Interviewer: This site on a TfoX/Sxy family protein from Pseudomonadota mixes flexible methionines and aromatic rings with charged side chains. How does a binder cover the oily parts without stranding the charges?

The target is: MRSALASRKGIVEKKMFGGYCWMLNGNMLCGVEVGRFMFRVGPTLEPAALARPGASPMDITGRPMRGFVWVSAPNALGADLDRWIDLASEYVGALPSK

The starting 85-residue minibinder is: MNEIEESALQALEIIKKLSPESRKEVFEVMNDLLKQNPKIAGLSVDESSSPKEIKDVLVAILKALPEVRMTLGVFIQAKYMRDNQ

Here is the predicted structure of the unmutated complex.
């Protein structure tokens, strides 16, 4: 993740919640924990994101977390990782800076 | 400070900054999580809870349900981001 984000402007890494999260212009972009990544793709792009290999909805206590997806680590390596970052950046990069 | 206490403190500091509506949603999630494990199901949290009580409930959740740590944290942060849109 760090290498894939190294060339991108406005990224801040934060150690949060037992893992790492990356902020784009102050907005949460993606995160990592053991075995999987989180990407914030937004509600419009979420259906297309969920159609990709290894993607699943993110929820808590049966409450959907709209616009957030889990991606299994094998499905987010190499070029796949860059494609996931690009998808999340499309949504998050259009948000107001914080 | 251990990882669980660190995570609970991070979550508490965000919860303090939430709107009343967002904080209510977070407390609903926390109470639902408490019910998933009999050892902690007797605990509860609401708007009358002190910061220490909220932190203690967060610690209890993360000890009993370590698998929800990032998901709960992201949920709380997402409410904060919504409040500051």
């Amino acid at each position: 993740m760090r290498s894939a984000l190294a060339s991108r402007k406005g990224i801040v890494e934060k150690k949060m919640f037992g893992g790492y999260c990356w902020m784009l212009n102050g907005n949460m972009l993606c995160g990592v924990e053991v075995g999987r990544f989180m990407f914030r793709v937004g509600p419009t792009l979420e259906p297309a994101a969920l159609a990709r290999p290894g993607a699943s909805p993110m929820d808590i206590t049966g409450r959907p977390m709209r616009g957030f997806v889990w991606v299994s680590a094998p499905n987010a390596l190499g070029a796949d990782l860059d494609r996931w970052i690009d998808l999340a950046s499309e949504y998050v990069g259009a948000l107001p800076s914080k | 400070m251990n990882e669980i206490e660190e995570s609970a403190l991070q979550a508490l500091e965000i919860i303090k900054k939430l709107s009343p509506e967002s904080r209510k949603e977070v407390f609903e999630v926390m109470n639902d999580l408490l019910k998933q494990n009999p050892k902690i199901a007797g605990l509860s949290v609401d708007e009358s809870s002190s910061p220490k009580e909220i932190k203690d409930v967060l610690v209890a959740i993360l000890k009993a349900l370590p698998e929800v740590r990032m998901t709960l944290g992201v949920f709380i942060q997402a409410k904060y981001m919504r409040d500051n849109q």

Designer: Each trial probes that by comparing binder replacements with the incumbent, the best design so far. All structures and binding effects here are predicted, not measured.

Interviewer: Is the glutamate 28 to leucine variant predicted to bind more strongly?

Designer: No, it appears comparable. Either side chain on helix 2 only grazes the target's Arg63, and glutamate stays.

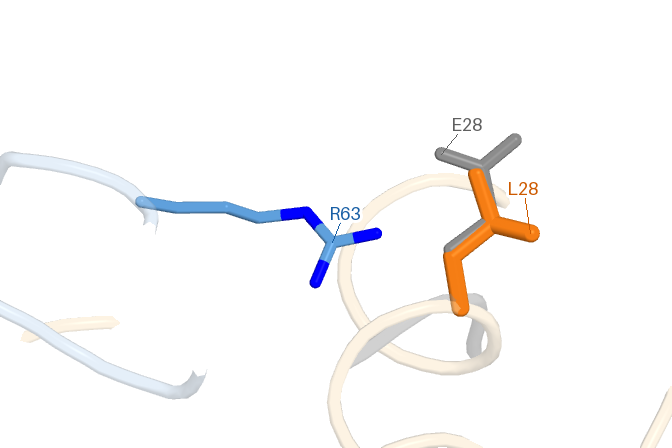
Glutamate 28 to leucine beside target Arg63, with the old side chain gray, the new one orange and target residues blue. Only one of the repeated predictions is pictured each time, with dashes for its possible hydrogen bonds; a bond that most other predictions lack is treated as absent in the text.

Interviewer: How would binding shift with arginine 69 to leucine?

Designer: It would probably not shift. Leucine on helix 4 keeps arginine's contacts with target Phe17 and Gly18, suggesting the charge matters little. The incumbent stands.

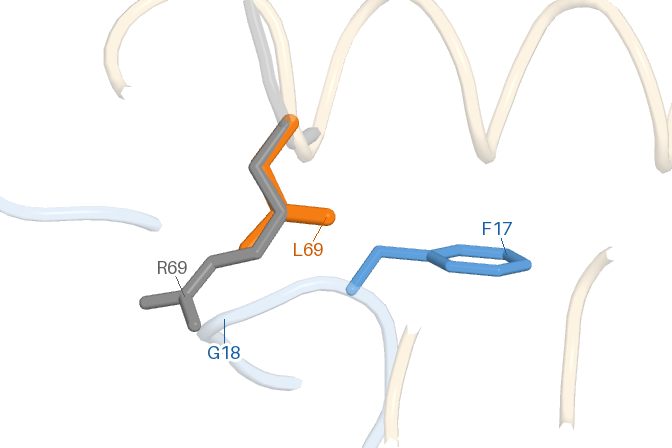
Arginine 69 to leucine, with target Phe17 and Gly18.

Interviewer: Is binding better after methionine 81 to glutamate, or not?

Designer: Far better, by prediction, and this becomes the incumbent. Methionine on helix 4 touches target Met28 and makes a backbone hydrogen bond to Lys98. Glutamate rests against target Asn27 and Met28, hydrogen-bonds to the Met28 backbone and forms a salt bridge with Arg40. Its carboxylate seems well matched to this polar edge.

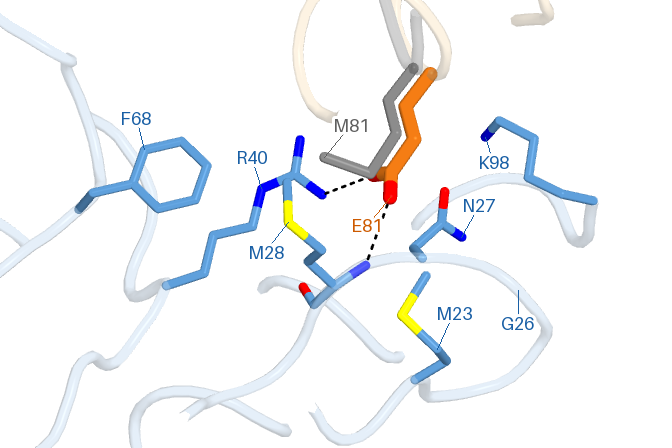
Methionine 81 to glutamate, with target Asn27, Met28, Arg40 and Lys98.

Interviewer: Could glutamate 3 to leucine, serine 7 to leucine and valine 74 to proline boost binding?

Designer: No, they likely reduce it sharply. Leu7 adds target Gly18 and Leu3 makes no lasting contact. Pro74 reaches target Phe17 but loses Met58, Met65 and Phe68. Proline may also distort helix 4, though its effect is not isolated.

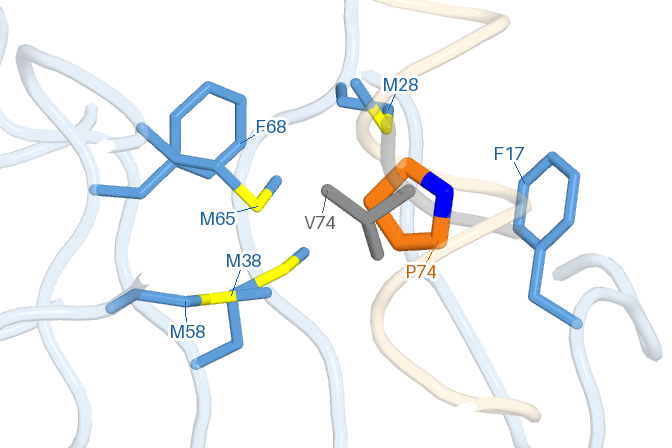
Valine 74 to proline, with target Met58, Met65 and Phe68.

Interviewer: Suppose I claim valine 29 to leucine, leucine 72 to tyrosine and glutamine 77 to methionine beat the incumbent. Agree or disagree?

Designer: Disagree; predicted binding is worse. All three keep their partners, but the binder's Val74, Phe75 and Ala78 lose target Met38, Ile60 and Phe68, respectively. Added bulk may unseat helix 4.

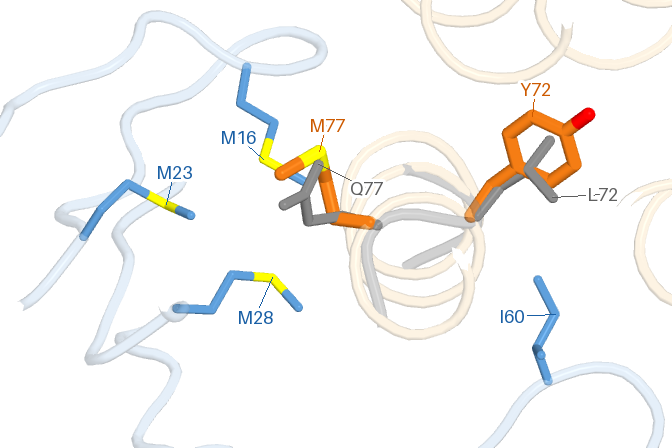
Glutamine 77 to methionine and leucine 72 to tyrosine, with target Met16, Met28 and Ile60.

Interviewer: Does glutamate 6 to arginine improve binding?

Designer: No, modelled binding stays about the same. This helix 1 position only brushes target Lys15 with either charge, and glutamate remains.

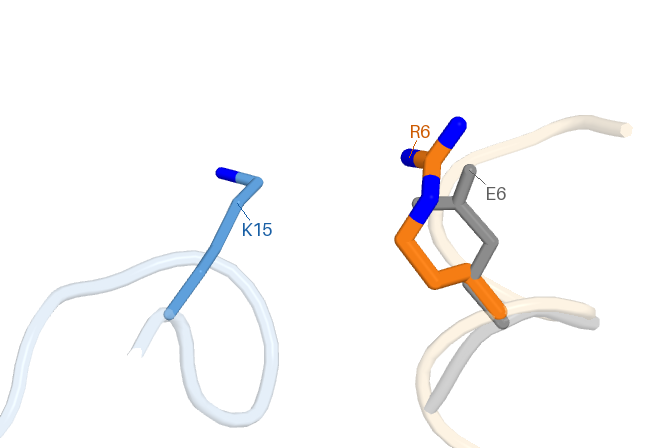
Glutamate 6 to arginine, with target Lys15.

Interviewer: Is stronger binding predicted with serine 7 to alanine, glutamine 10 to glutamate, glycine 73 to tyrosine and valine 74 to serine?

Designer: No, it appears weaker. Tyr73 meets target Met16, but Ala7 leaves target Phe17, and Glu10 loses glutamine's hydrogen bonds to the target backbone. Of valine's hydrophobic partners, the small, polar Ser74 keeps only Met28. Any of these losses could contribute.

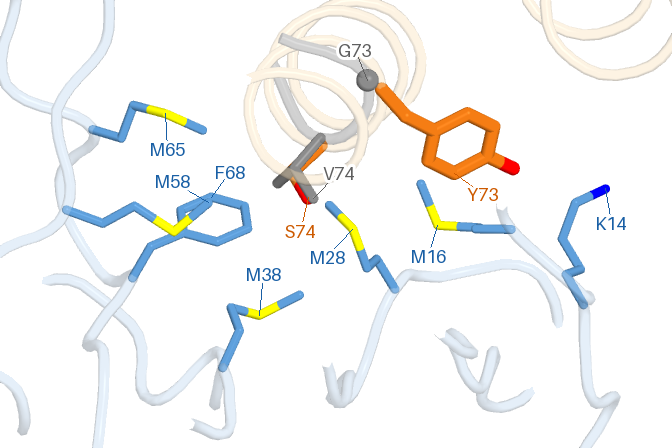
Valine 74 to serine and glycine 73 to tyrosine, with target Met16, Met28 and Met38.

Interviewer: How would binding shift with glutamine 36 to methionine, phenylalanine 75 to leucine and glutamate 81 to asparagine?

Designer: It would likely weaken greatly. The shorter, neutral Asn81 loses the bonds to target Arg40 and the Met28 backbone, while Leu75 no longer reaches target Ile60. Both plausibly hurt; binder position 36 stays peripheral.

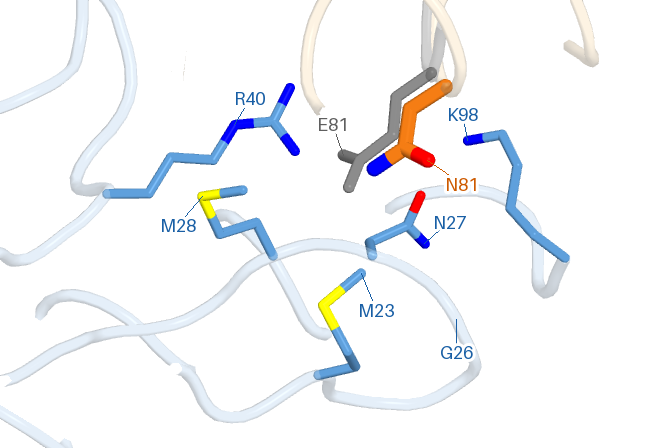
Glutamate 81 to asparagine, with target Met28 and Arg40.

Interviewer: Is binding better after alanine 78 to proline?

Designer: No, it is predicted to be worse. Contact with target Phe68 survives, but the binder's Glu81 and Asn84 stop nestling against target Met28 and Lys98, respectively. Proline lacks a backbone amide hydrogen and probably disturbs the helix end.

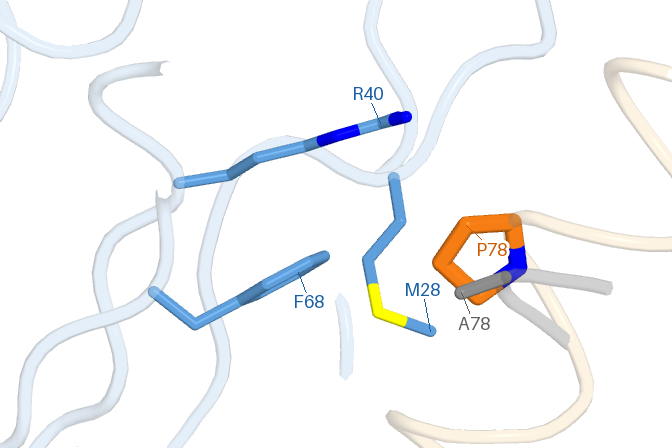
Alanine 78 to proline, with target Met28, Arg40 and Phe68.

Interviewer: Could glutamine 10 to alanine, alanine 11 to threonine, arginine 69 to serine and valine 74 to phenylalanine boost binding?

Designer: No, they likely reduce it. Ala10 forfeits hydrogen bonds to the target backbone, and Ser69 loses target Gly18, though Thr11 gains Phe17. Phe74 trades target Met65 and Phe68 for Met16, Cys21 and Trp70, perhaps being too large for valine's niche.

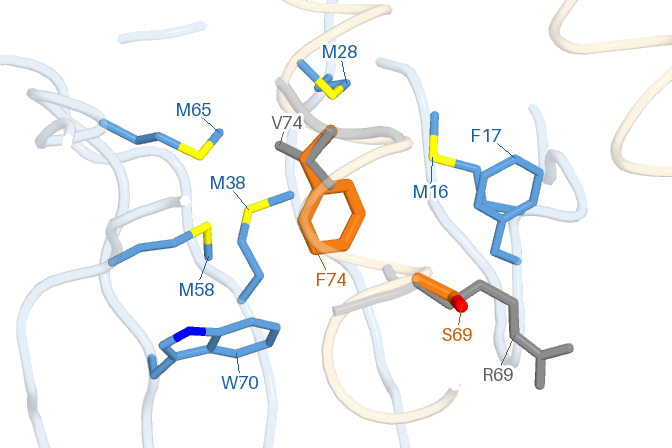
Valine 74 to phenylalanine and arginine 69 to serine, with target Phe17, Met65 and Trp70.

Interviewer: Methionine 70 to histidine, threonine 71 to valine and glutamine 85 to glutamate make a better binder. Agree or disagree?

Designer: Disagree; computed binding is far worse. His70 exchanges target Gly31, Val32 and Glu33 for Gly19, Val71 swaps target Met65 for Trp70, and Glu85 stays marginal. Polar histidine may suit this spot poorly, but the trial cannot separate the causes.

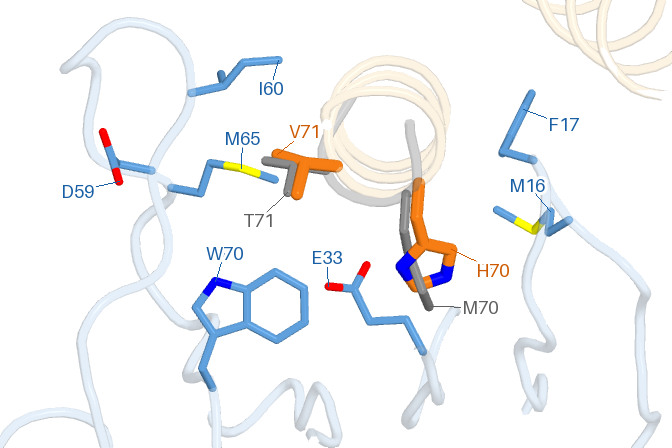
Methionine 70 to histidine and threonine 71 to valine, with target Glu33, Met65 and Trp70.

Interviewer: Does aspartate 32 to glutamate help?

Designer: No, predicted binding stays about level, so the incumbent holds. The longer side chain keeps the salt bridge to target Arg63 and adds a hydrogen bond to Thr61, without evident benefit.

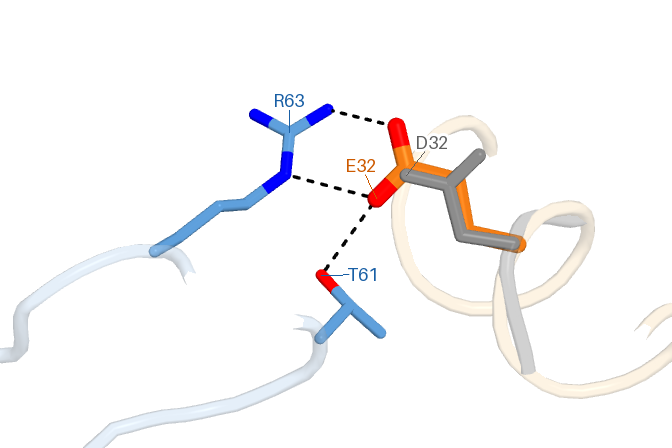
Aspartate 32 to glutamate, with target Thr61 and Arg63.

Interviewer: Is the glutamine 10 to arginine variant predicted to bind more strongly?

Designer: No, it appears comparable, and glutamine stays. Arginine leans on target Lys15 instead of hydrogen-bonding to the Lys15 and Phe17 backbone. A new backbone bond between binder Met70 and target Phe17 may compensate.

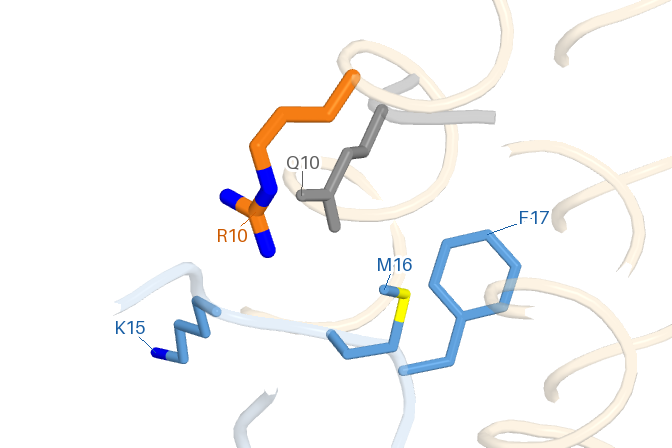
Glutamine 10 to arginine, with target Lys15, Met16 and Phe17.

Interviewer: How would binding shift with asparagine 2 to serine, isoleucine 4 to phenylalanine, methionine 70 to phenylalanine and glycine 73 to methionine?

Designer: It would probably strengthen, and all four enter the incumbent. Phe70 spreads farther than methionine, reaching target Met16, Tyr20, Met38 and Trp70, and its backbone hydrogen-bonds to that of Phe17. Phe4 gains target Phe17, Met73 settles against target Met16, and Ser2 stays clear. Fuller hydrophobic burial is a plausible reason, with no single replacement earning the credit.

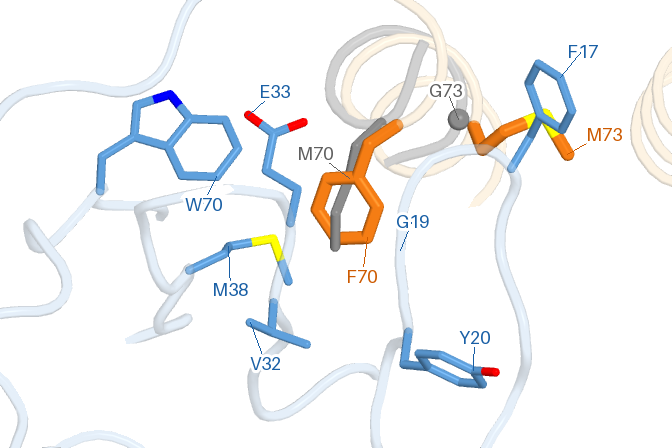
Methionine 70 to phenylalanine and glycine 73 to methionine, with target Phe17, Tyr20, Met38 and Trp70.

Interviewer: Is binding better after arginine 23 to lysine, arginine 69 to methionine, threonine 71 to glutamate and phenylalanine 75 to alanine?

Designer: No, it is predicted to be much worse. Glu71 gains a salt bridge to target Arg36, but brings charge among hydrophobic residues and near the like-charged target Glu33. Ala75 largely vacates target Ile60 and Met65. These seem likelier causes than Lys23 or Met69, which alter no contacts of their own.

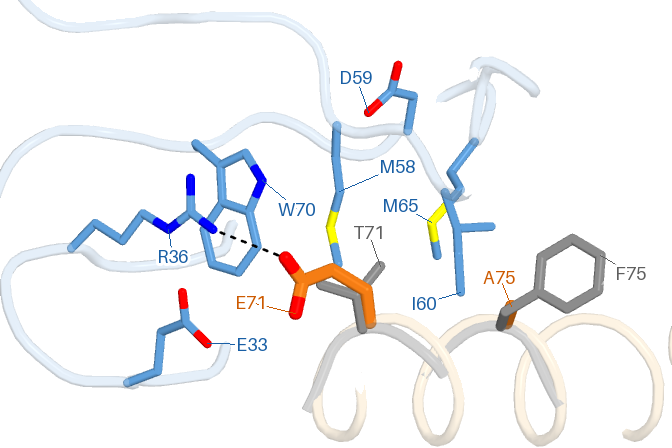
Threonine 71 to glutamate and phenylalanine 75 to alanine, with target Glu33, Arg36, Ile60 and Met65.

Interviewer: Could methionine 73 to valine, phenylalanine 75 to isoleucine and glutamate 81 to methionine boost binding?

Designer: No, they likely reduce it greatly. Val73 and Ile75 keep their partners, whereas Met81 gives up the bonds to target Arg40 and the Met28 backbone. Undoing that earlier gain is the leading suspect.

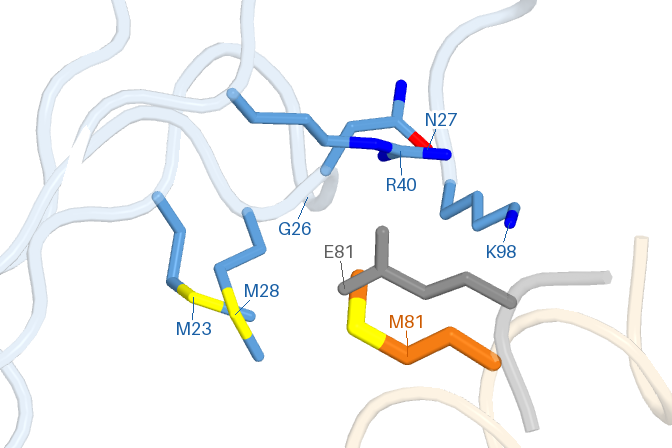
Glutamate 81 to methionine, with target Met28, Arg40 and Lys98.

Interviewer: Aspartate 32 to glutamate, serine 49 to threonine and leucine 62 to tyrosine beat the incumbent. Agree or disagree?

Designer: Agree; predicted binding improves, and all three carry forward. Glu32 again adds a hydrogen bond to target Thr61, Tyr62 on helix 3 takes over leucine's contact with target Phe17, and Thr49 lies off the interface. Binder Gln10 also regains its bond to the target's Lys15 backbone. Since Glu32 alone makes little difference earlier, aromatic packing by Tyr62 may contribute, though that is not isolated.

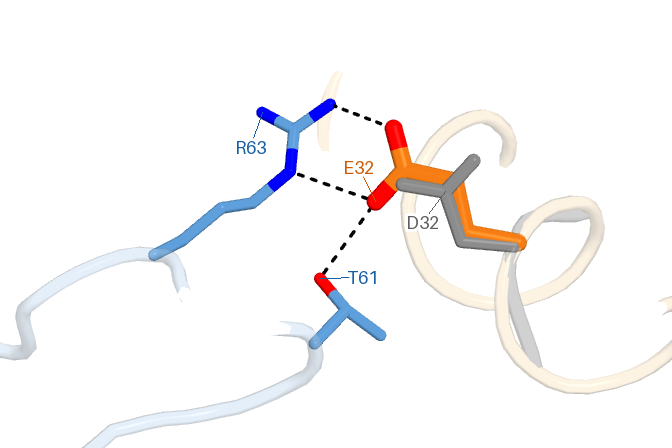
Aspartate 32 to glutamate, with target Thr61 and Arg63.

Interviewer: Does glutamate 81 to glutamine improve binding?

Designer: No, it is expected to bind worse. Glutamine keeps the contacts with target Asn27 and Met28, but a hydrogen bond replaces the salt bridge to Arg40. With shape nearly unchanged, the charge itself appears to matter.

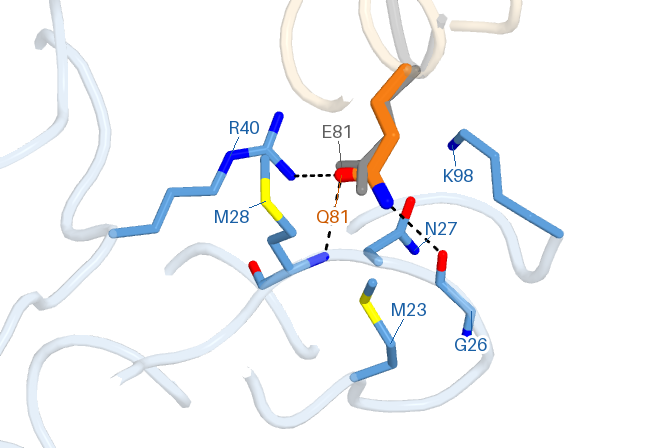
Glutamate 81 to glutamine, with target Gly26, Asn27, Met28 and Arg40.

Interviewer: Which design is best overall?

Designer: The incumbent completed by Glu32, Thr49 and Tyr62, which also carries Ser2, Phe4, Phe70, Met73 and Glu81. It is predicted to bind far better than the start, with a confidently modelled interface.

Its sequence is: MSEFEESALQALEIIKKLSPESRKEVFEVMNELLKQNPKIAGLSVDESTSPKEIKDVLVAIYKALPEVRFTLMVFIQAKYERDNQ

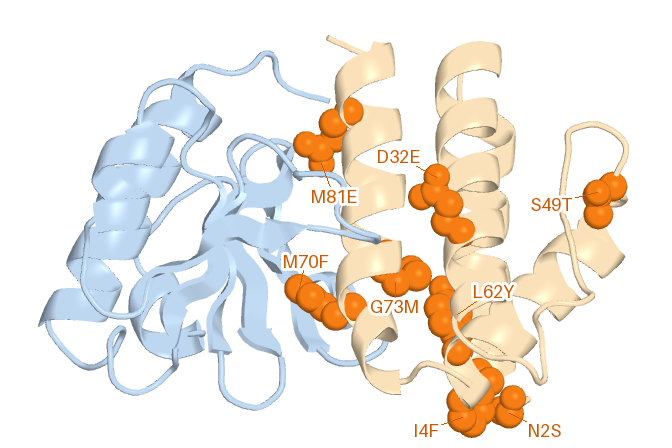
The final complex, with the target pale blue, the binder pale orange and side chains that differ from the start as orange spheres.

Interviewer: What does this target want from a binder?

Designer: The predictions favor a largely hydrophobic face on helix 4, anchored by a negative charge at 81 facing target Arg40, the best-isolated preference. Combined replacements suggest an aromatic ring at 70, an uncharged residue at 71, methionine at 73, compact valine at 74 among the target's methionines, and phenylalanine at 75. Alongside, binder aromatics at 4 and 62 meet target Phe17, and an acid at 32 pairs with target Arg63.

They disfavor proline in helix 4 and neutral residues at 81. Less certainly, avoid histidine at 70, negative charge at 71, polar or bulky residues at 74, and smaller side chains at 75.